Target, a DUF503 domain-containing protein from Natranaerovirga: MFVHYCNFSILIYDSFSLKDKRSVVKSIINKSKQKFNISISELNSLDIQNKADIGIACVGNTSIICEQTIQSFTTFVENNYNIDILRQDCQFAVLKS

Starting antibody Fv: VH: EVQLQQSGAELVRPGASVKLSCTASGFTFTDYYMHWVKQRPEQGLEWIGRIFPEAGETEYDPSFQGKATITADTSSNTAYLELSSLTSEDTAVYYCTRFDPLDRYAMDYWGQGTSVTVSS VL: DIQMTQSPASLSASVGETVTITCRASGNVFRWLAWYQQKQGKSPQLLVYNSKNLADGVPSRFSGSGSGTQYSLKINSLQPEDFGSYYCQHLLVTYPFTFGGGTKLEVK

In silico complex, binder last:
């Protein structure tokens, strides 16, 4: 069993209040859950109006499938939201029974 | 310090096989992909394929299917490239490179290259 | 599969000039593009990842830009150590990770 997990630090360009930021982040989380087989949550920077830290994790039977999922998520967010990904910190895990 | 140390130059006859090695140090070998890249004399770079050593998973460019075999030994932190049925088209420098799937998502460190010369 | 068309194939320039190298992909590669530098007789080295991020130790006179199918590497105020070959590579995982044909940057 393979697990890939990442912390994405994003800058949100059209965000002028915490309400604006939370709306964008909620949309990212909700739409990403529907499109991808991932676990996703907002992590740090909860009180910053134009930044968010988003954590995701995916499981797969190969490392490449997890890699495809992470790349597809990243592509989706950049294409559908006016944001910039400032940092992406990922790790792999191989869980054996 | 990250290092990728490749095996020495090879002079081989057409039709033979050769197995190149790339020994890694200075990082956790099983956290990264190892890629192989071909460069013919005064030519560009060609992606051959990759391996995820922790799982033995491989991928190849279709043009190298049947030509190249990539393996890894996690106990010695070594990746291998085997080239079969050598022809003059296989005369090239072969690079191993570390691929960072975590942060940079790019080939961030390269070996010194191994020259393979196929001569009749 | 995605083909990478790099231009120009060769370029002559003087120290202090600004040059731009372009890379065109046959399909959208989004941010999944890297640039490499290869000096004569040496291994390639990473310059730019994620289309625009400089690798560690790369001088700020280098910059990457672009999206979709068109990407550029710009070198401001060329230095003597900048002459050599430059390659783009797409890293969209659903296709083979093909390189552009390269650009040889030579001193005028």
């Amino acid at each position: 069993m393979f697990v890939h997990y990442c912390n994405f630090s994003i800058l949100i360009y059209d965000s002028f209040s915490l309400k604006d930021k939370r709306s964008v982040v909620k949309s990212i989380i909700n739409k990403s859950k529907q499109k991808f087989n991932i676990s996703i949550s907002e992590l740090n920077s909860l009180d910053i109006q134009n930044k968010a830290d988003i954590g995701i994790a995916c499981v797969g039977n190969t490392s490449i499938i997890c890699e495809q999922t992470i790349q597809s998520f990243t592509t989706f967010v950049e294409n559908n939201y006016n944001i910039d990904i400032l940092r992406q910190d990922c790790q792999f895990a191989v869980l054996k029974s | 310090e990250v290092q990728l140390q490749q095996s020495g130059a090879e002079l081989v006859r057409p039709g033979a096989s050769v197995k190149l090695s790339c020994t890694a140090s200075g990082f956790t070998f099983t956290d990264y992909y190892m890629h192989w890249v071909k460069q013919r004399p005064e030519q560009g770079l060609e992606w051959i394929g990759r391996i995820f050593p922790e799982a033995g998973e491989t991928e190849y460019d279709p043009s190298f299917q049947g030509k190249a075999t990539i393996t890894a030994d996690t106990s010695s932190n070594t990746a291998y490239l085997e080239l079969s049925s050598l022809t003059s088209e296989d005369t090239a420098v072969y690079y191993c490179t570390r691929f960072d799937p975590l942060d940079r998502y790019a080939m961030d460190y390269w070996g010194q290259g191994t020259s393979v010369t196929v001569s009749s | 599969d995605i083909q990478m068309t790099q231009s120009p194939a060769s370029l002559s320039a003087s120290v202090g000039e600004t040059v731009t190298i372009t890379c065109r992909a046959s399909g959208n590669v989004f941010r999944w593009l890297a640039w490499y530098q290869q000096k004569q007789g040496k291994s390639p080295q990473l310059l730019v990842y994620n289309s625009k991020n400089l690798a560690d130790g790369v001088p700020s006179r280098f910059s990457g830009s672009g999206s979709g199918t068109q990407y550029s590497l710009k070198i401001n105020s060329l230095q003597p150590e900048d002459f050599g070959s430059y390659y783009c590579q797409h890293l969209l995982v659903t296709y083979p990770f093909t390189f552009g044909g390269g650009t040889k940057l030579e001193v005028k």

The site spanned a helical face of the target, from S63 to N79, and neighbouring strands carrying F2 and the stretch from D84 to V94. The antibody's heavy chain (HC) lay against target F2, E67 and F92, and its light chain (LC) followed the helix from Q71 to N79. Antibody residues are marked HC or LC and numbered sequentially along each chain. All structures were computed, and every statement about binding is a prediction from a modelled interface, not a measurement.

The first mutant combined HC R50N and HC E57W. R50 had formed a salt bridge with target E67, while E57 had rested on target T62 and S63 and hydrogen-bonded to the S63 backbone. The modelled interaction got weaker. The antibody adopted a different pose, with W57 against target L46 and N50 lacking a stable partner, so neither mutation could be blamed individually.

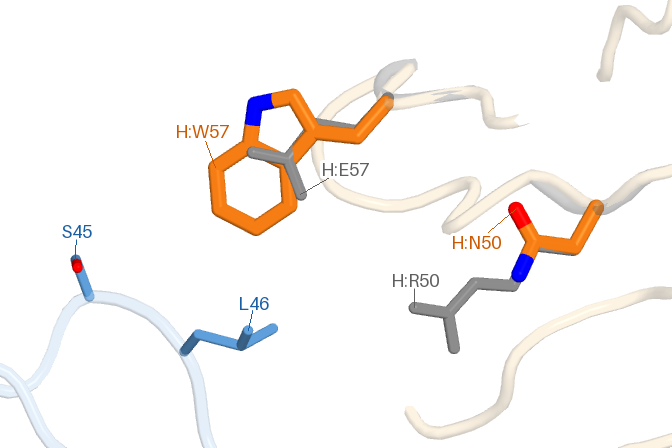
HC R50N and E57W near target S45 and L46, with the old binder overlaid on the new pose (old side chains gray, new ones orange, target residues blue). In every panel, a dashed line is a polar contact in that particular model; some don't hold up in repeat predictions, and the text doesn't count them.

HC E54R and LC L92Q replaced a glutamate lying against target V94 and a leucine that grazed target Q71. The pair was predicted to be deleterious. Both new residues kept those contacts, although HC L102 left target Q91. A positive charge near target K96 may have been unfavourable.

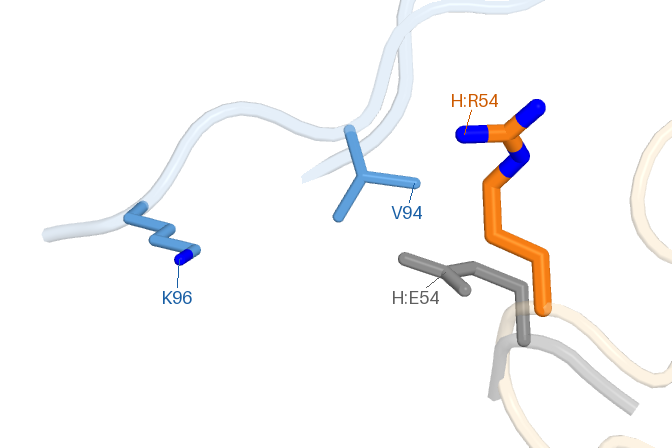
HC E54R with target V94 and K96.

HC P101I and HC D103T altered CDR-H3, where the proline had packed against target F92 and the aspartate had brushed Q88. This mutant was more likely to bind, by the model, and became the parent sequence. I101 stayed on F92, and T103 lightly touched Q88 and D89. Isoleucine may have offered a better hydrophobic fit, or removing a negative charge near target D89 may have eased repulsion.

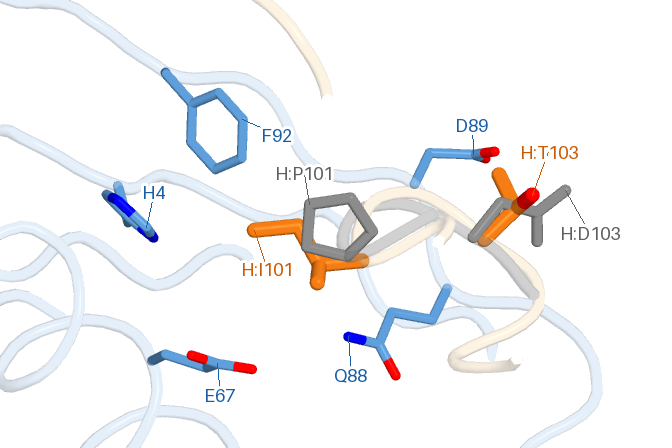
HC P101I and D103T with target H4, E67, Q88, D89 and F92.

HC E54K changed the neighbour of target V94, and the accompanying LC K52H replaced a lysine salt-bridged to target D84. The result was a predicted loss. K54 still touched V94, but H52 made no lasting contact, and LC R31 lost its salt bridge to target E78. Weaker charge pairing was a plausible cause, as was another cation at HC 54.

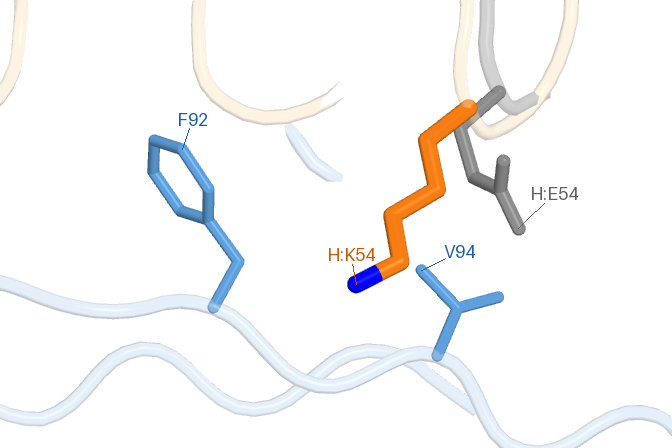
HC E54K with target F92 and V94.

HC L102M and LC V93I involved residues with backbone hydrogen bonds to target C90 and Q71, respectively. L102 had also packed on target C90 and F92, and V93 on E67, Q68 and Q71. The pair was predicted to be neutral, and the parent sequence was retained. M102 lost F92, while I93 kept valine's contacts. Both backbone bonds survived, which may explain the tolerance.

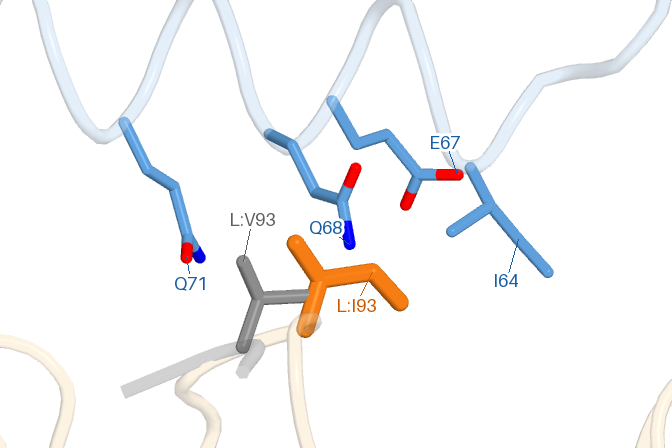
LC V93I with target I64, E67, Q68 and Q71.

LC W32R replaced a tryptophan that had covered target Q71 and T74 and hydrogen-bonded to T75. It was predicted to destabilize the complex. R32 touched Q71, hydrogen-bonded to T74 and formed a salt bridge with target E78, while LC R31 stopped packing against E78. The added ion pair apparently could not make up for a broad ring lying on the helix.

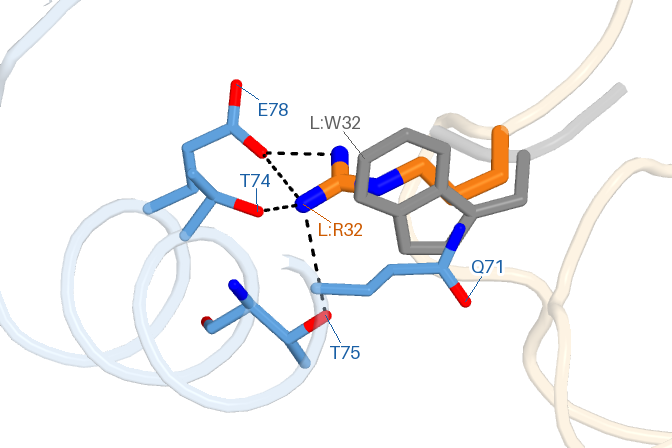
LC W32R with target Q71, T74, T75 and E78.

HC Y105H changed a tyrosine that had hydrogen-bonded to target E67 and Q71. The mutant was far less likely to bind, by the model. No reliable pose emerged, so its contacts could not be assigned. The shorter histidine probably could not bridge these helix residues as the tyrosine hydroxyl had.

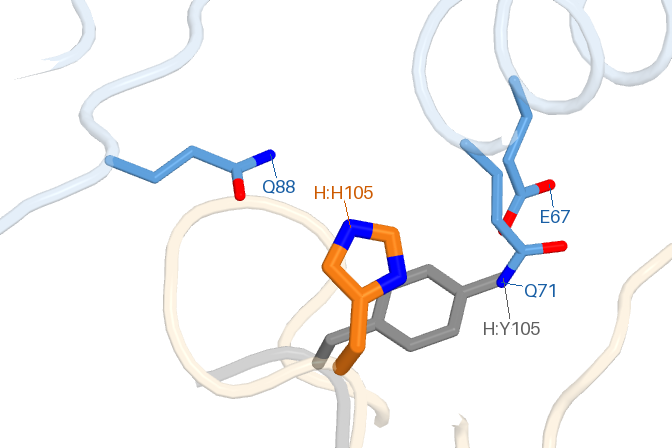
HC Y105H with target E67, Q71 and Q88.

HC D31N was paired with LC R31Y. The aspartate had only skimmed target F92, whereas the arginine had packed and formed a salt bridge with target E78. A large predicted loss followed. N31 remained marginal, Y31 touched E78 without a complementary charge, and LC W32 lost its hydrogen bond to target T75. The missing salt bridge was the likelier cause, though it was not isolated.

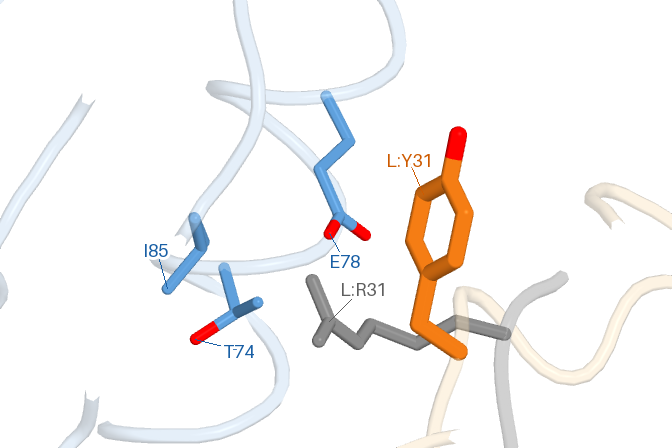
LC R31Y with target T74, E78 and I85.

LC W32Y and LC N53R replaced the tryptophan over target Q71, T74 and T75 and an asparagine with no persistent contact. Together they were predicted to be beneficial, and both entered the parent sequence. Y32 packed on Q71 and T75 and hydrogen-bonded to T74. R53 reached the target strand, forming a salt bridge with D84, hydrogen-bonding to the I85 backbone and lying against L86. The pair likely extended the interface while preserving aromatic cover of the helix.

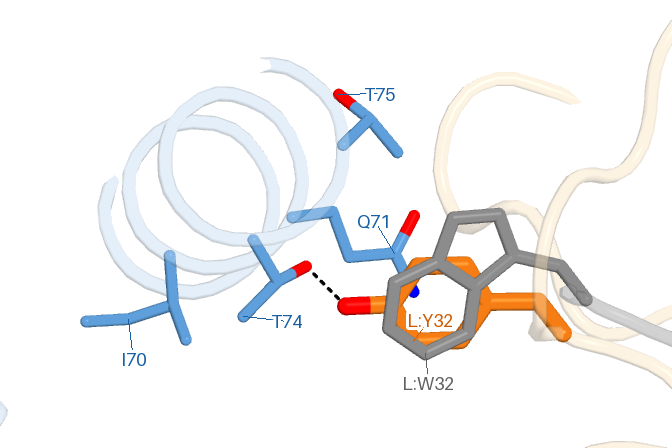
LC W32Y with target I70, Q71, T74 and T75.

HC T30S trimmed a residue at the fringe of target F92. The modelled interaction was essentially unchanged, and the mutation was not kept. Serine was equally peripheral, suggesting that the methyl group had contributed little.

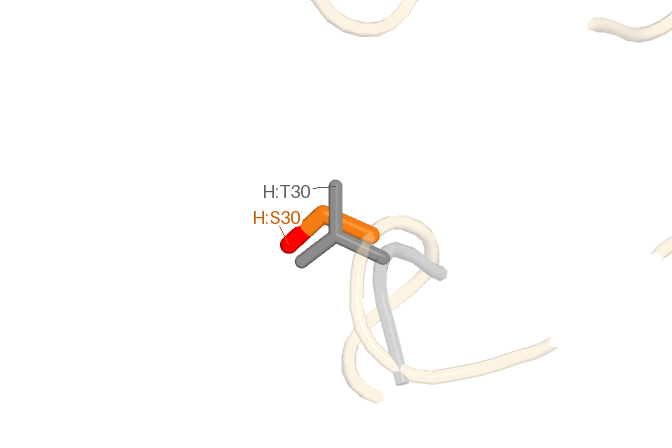
HC T30S, with no target residue close enough to be shown.

HC F52G and LC L91H came next. The phenylalanine had packed against target F2, F92 and V94, and the leucine's backbone had hydrogen-bonded to target Q71. The modelled interaction got much weaker. H91 preserved the backbone bond, but G52 had no stable contact. Uncovering the hydrophobic patch was the most plausible explanation, although histidine may have added to the cost.

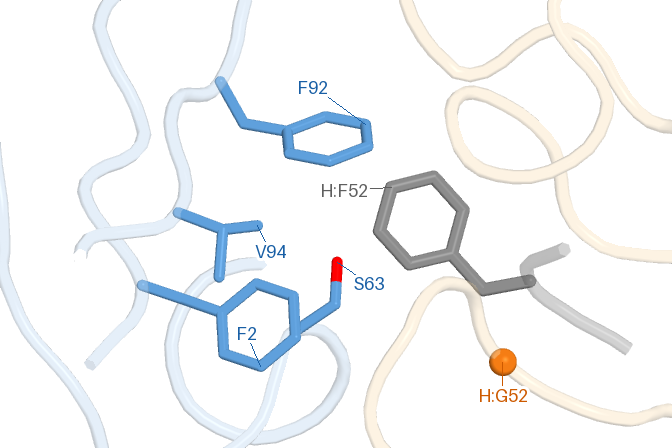
HC F52G with target F2, S63, F92 and V94.

HC D31E lengthened a residue that grazed target F92, while LC Y32T removed the ring on target Q71 and T75 and its hydrogen bond to T74. The pair was predicted to destabilize the complex greatly. E31 now packed on F92, but T32 reached only Q71, and LC R31 lost packing against target E78 and I85. As with W32R, the helix seemed to need an aromatic partner.

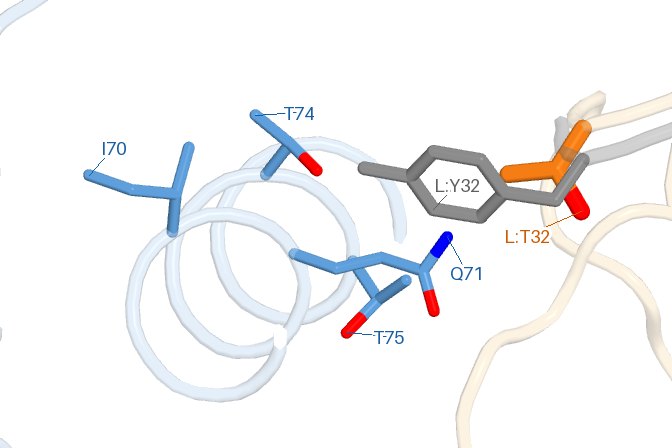
LC Y32T with target I70, Q71, T74 and T75.

HC A55L enlarged an alanine resting on target F2. Predicted binding stayed about the same, and the parent sequence stood. Leucine additionally reached target V94 and K96, but these contacts at the patch's edge evidently added little.

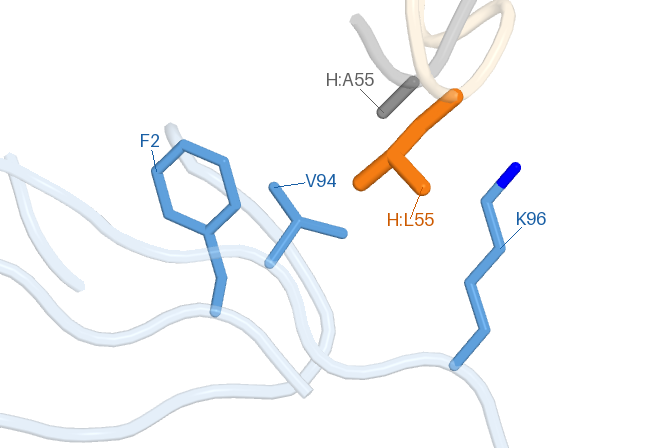
HC A55L with target F2, V94 and K96.

HC F52I exchanged the ring on target F2, F92 and V94 for a branched aliphatic side chain. It was predicted to stabilize the complex and was carried forward. I52 kept F2 and F92, HC A55 took over V94, and HC Y33 gained packing on target E67 and F92. The smaller hydrophobe may have let its neighbours settle closer. The predicted gain came despite loss of the salt bridge between HC R50 and target E67.

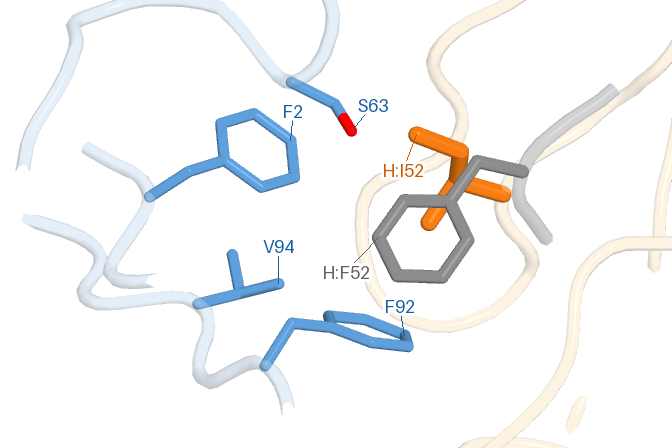
HC F52I with target F2, S63, F92 and V94.

HC A55M and LC K52N replaced the alanine on target F2 and V94 and the lysine paired with target D84. This mutant was less likely to bind, by the model. M55 added target K96, but HC I52 left F92 and N52 had no steady partner. Since leucine at HC 55 had been tolerated in an earlier parent sequence, and both mutants lacking LC K52 had fared worse, the lost salt bridge was the stronger suspect.

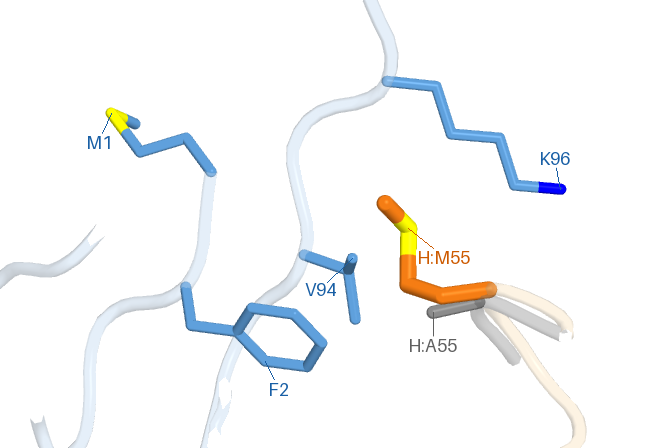
HC A55M with target M1, F2, V94 and K96.

The best design carried HC F52I, P101I and D103T with LC W32Y and N53R. It had a confidently modelled interface and was predicted to be far more likely to bind than the starting antibody.

Final sequence: VH: EVQLQQSGAELVRPGASVKLSCTASGFTFTDYYMHWVKQRPEQGLEWIGRIIPEAGETEYDPSFQGKATITADTSSNTAYLELSSLTSEDTAVYYCTRFDILTRYAMDYWGQGTSVTVSS VL: DIQMTQSPASLSASVGETVTITCRASGNVFRYLAWYQQKQGKSPQLLVYNSKRLADGVPSRFSGSGSGTQYSLKINSLQPEDFGSYYCQHLLVTYPFTFGGGTKLEVK

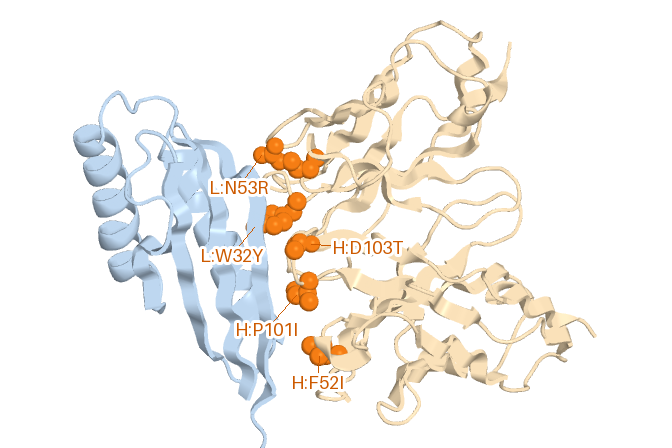
The final complex, with the target pale blue, the antibody pale orange and side chains differing from the start shown as orange spheres.

Overall, the predictions favoured branched hydrophobes at HC 52 and HC 101 against the target's F2 and F92 patch, beside the backbone pairing of HC 102 with target C90. On the helix, they favoured tyrosine at HC 105 to bond with target E67 and Q71, and an aromatic residue at LC 32 over Q71, T74 and T75. The target's acidic E78 and D84 were best met by cations at LC 31, 52 and 53, though that evidence came from paired mutations. Extra bulk at HC 55 brought no predicted benefit. The predictions argued against histidine at HC 105 and arginine at LC 32 and, less directly, against glycine at HC 52, threonine at LC 32 and positive charge at HC 54.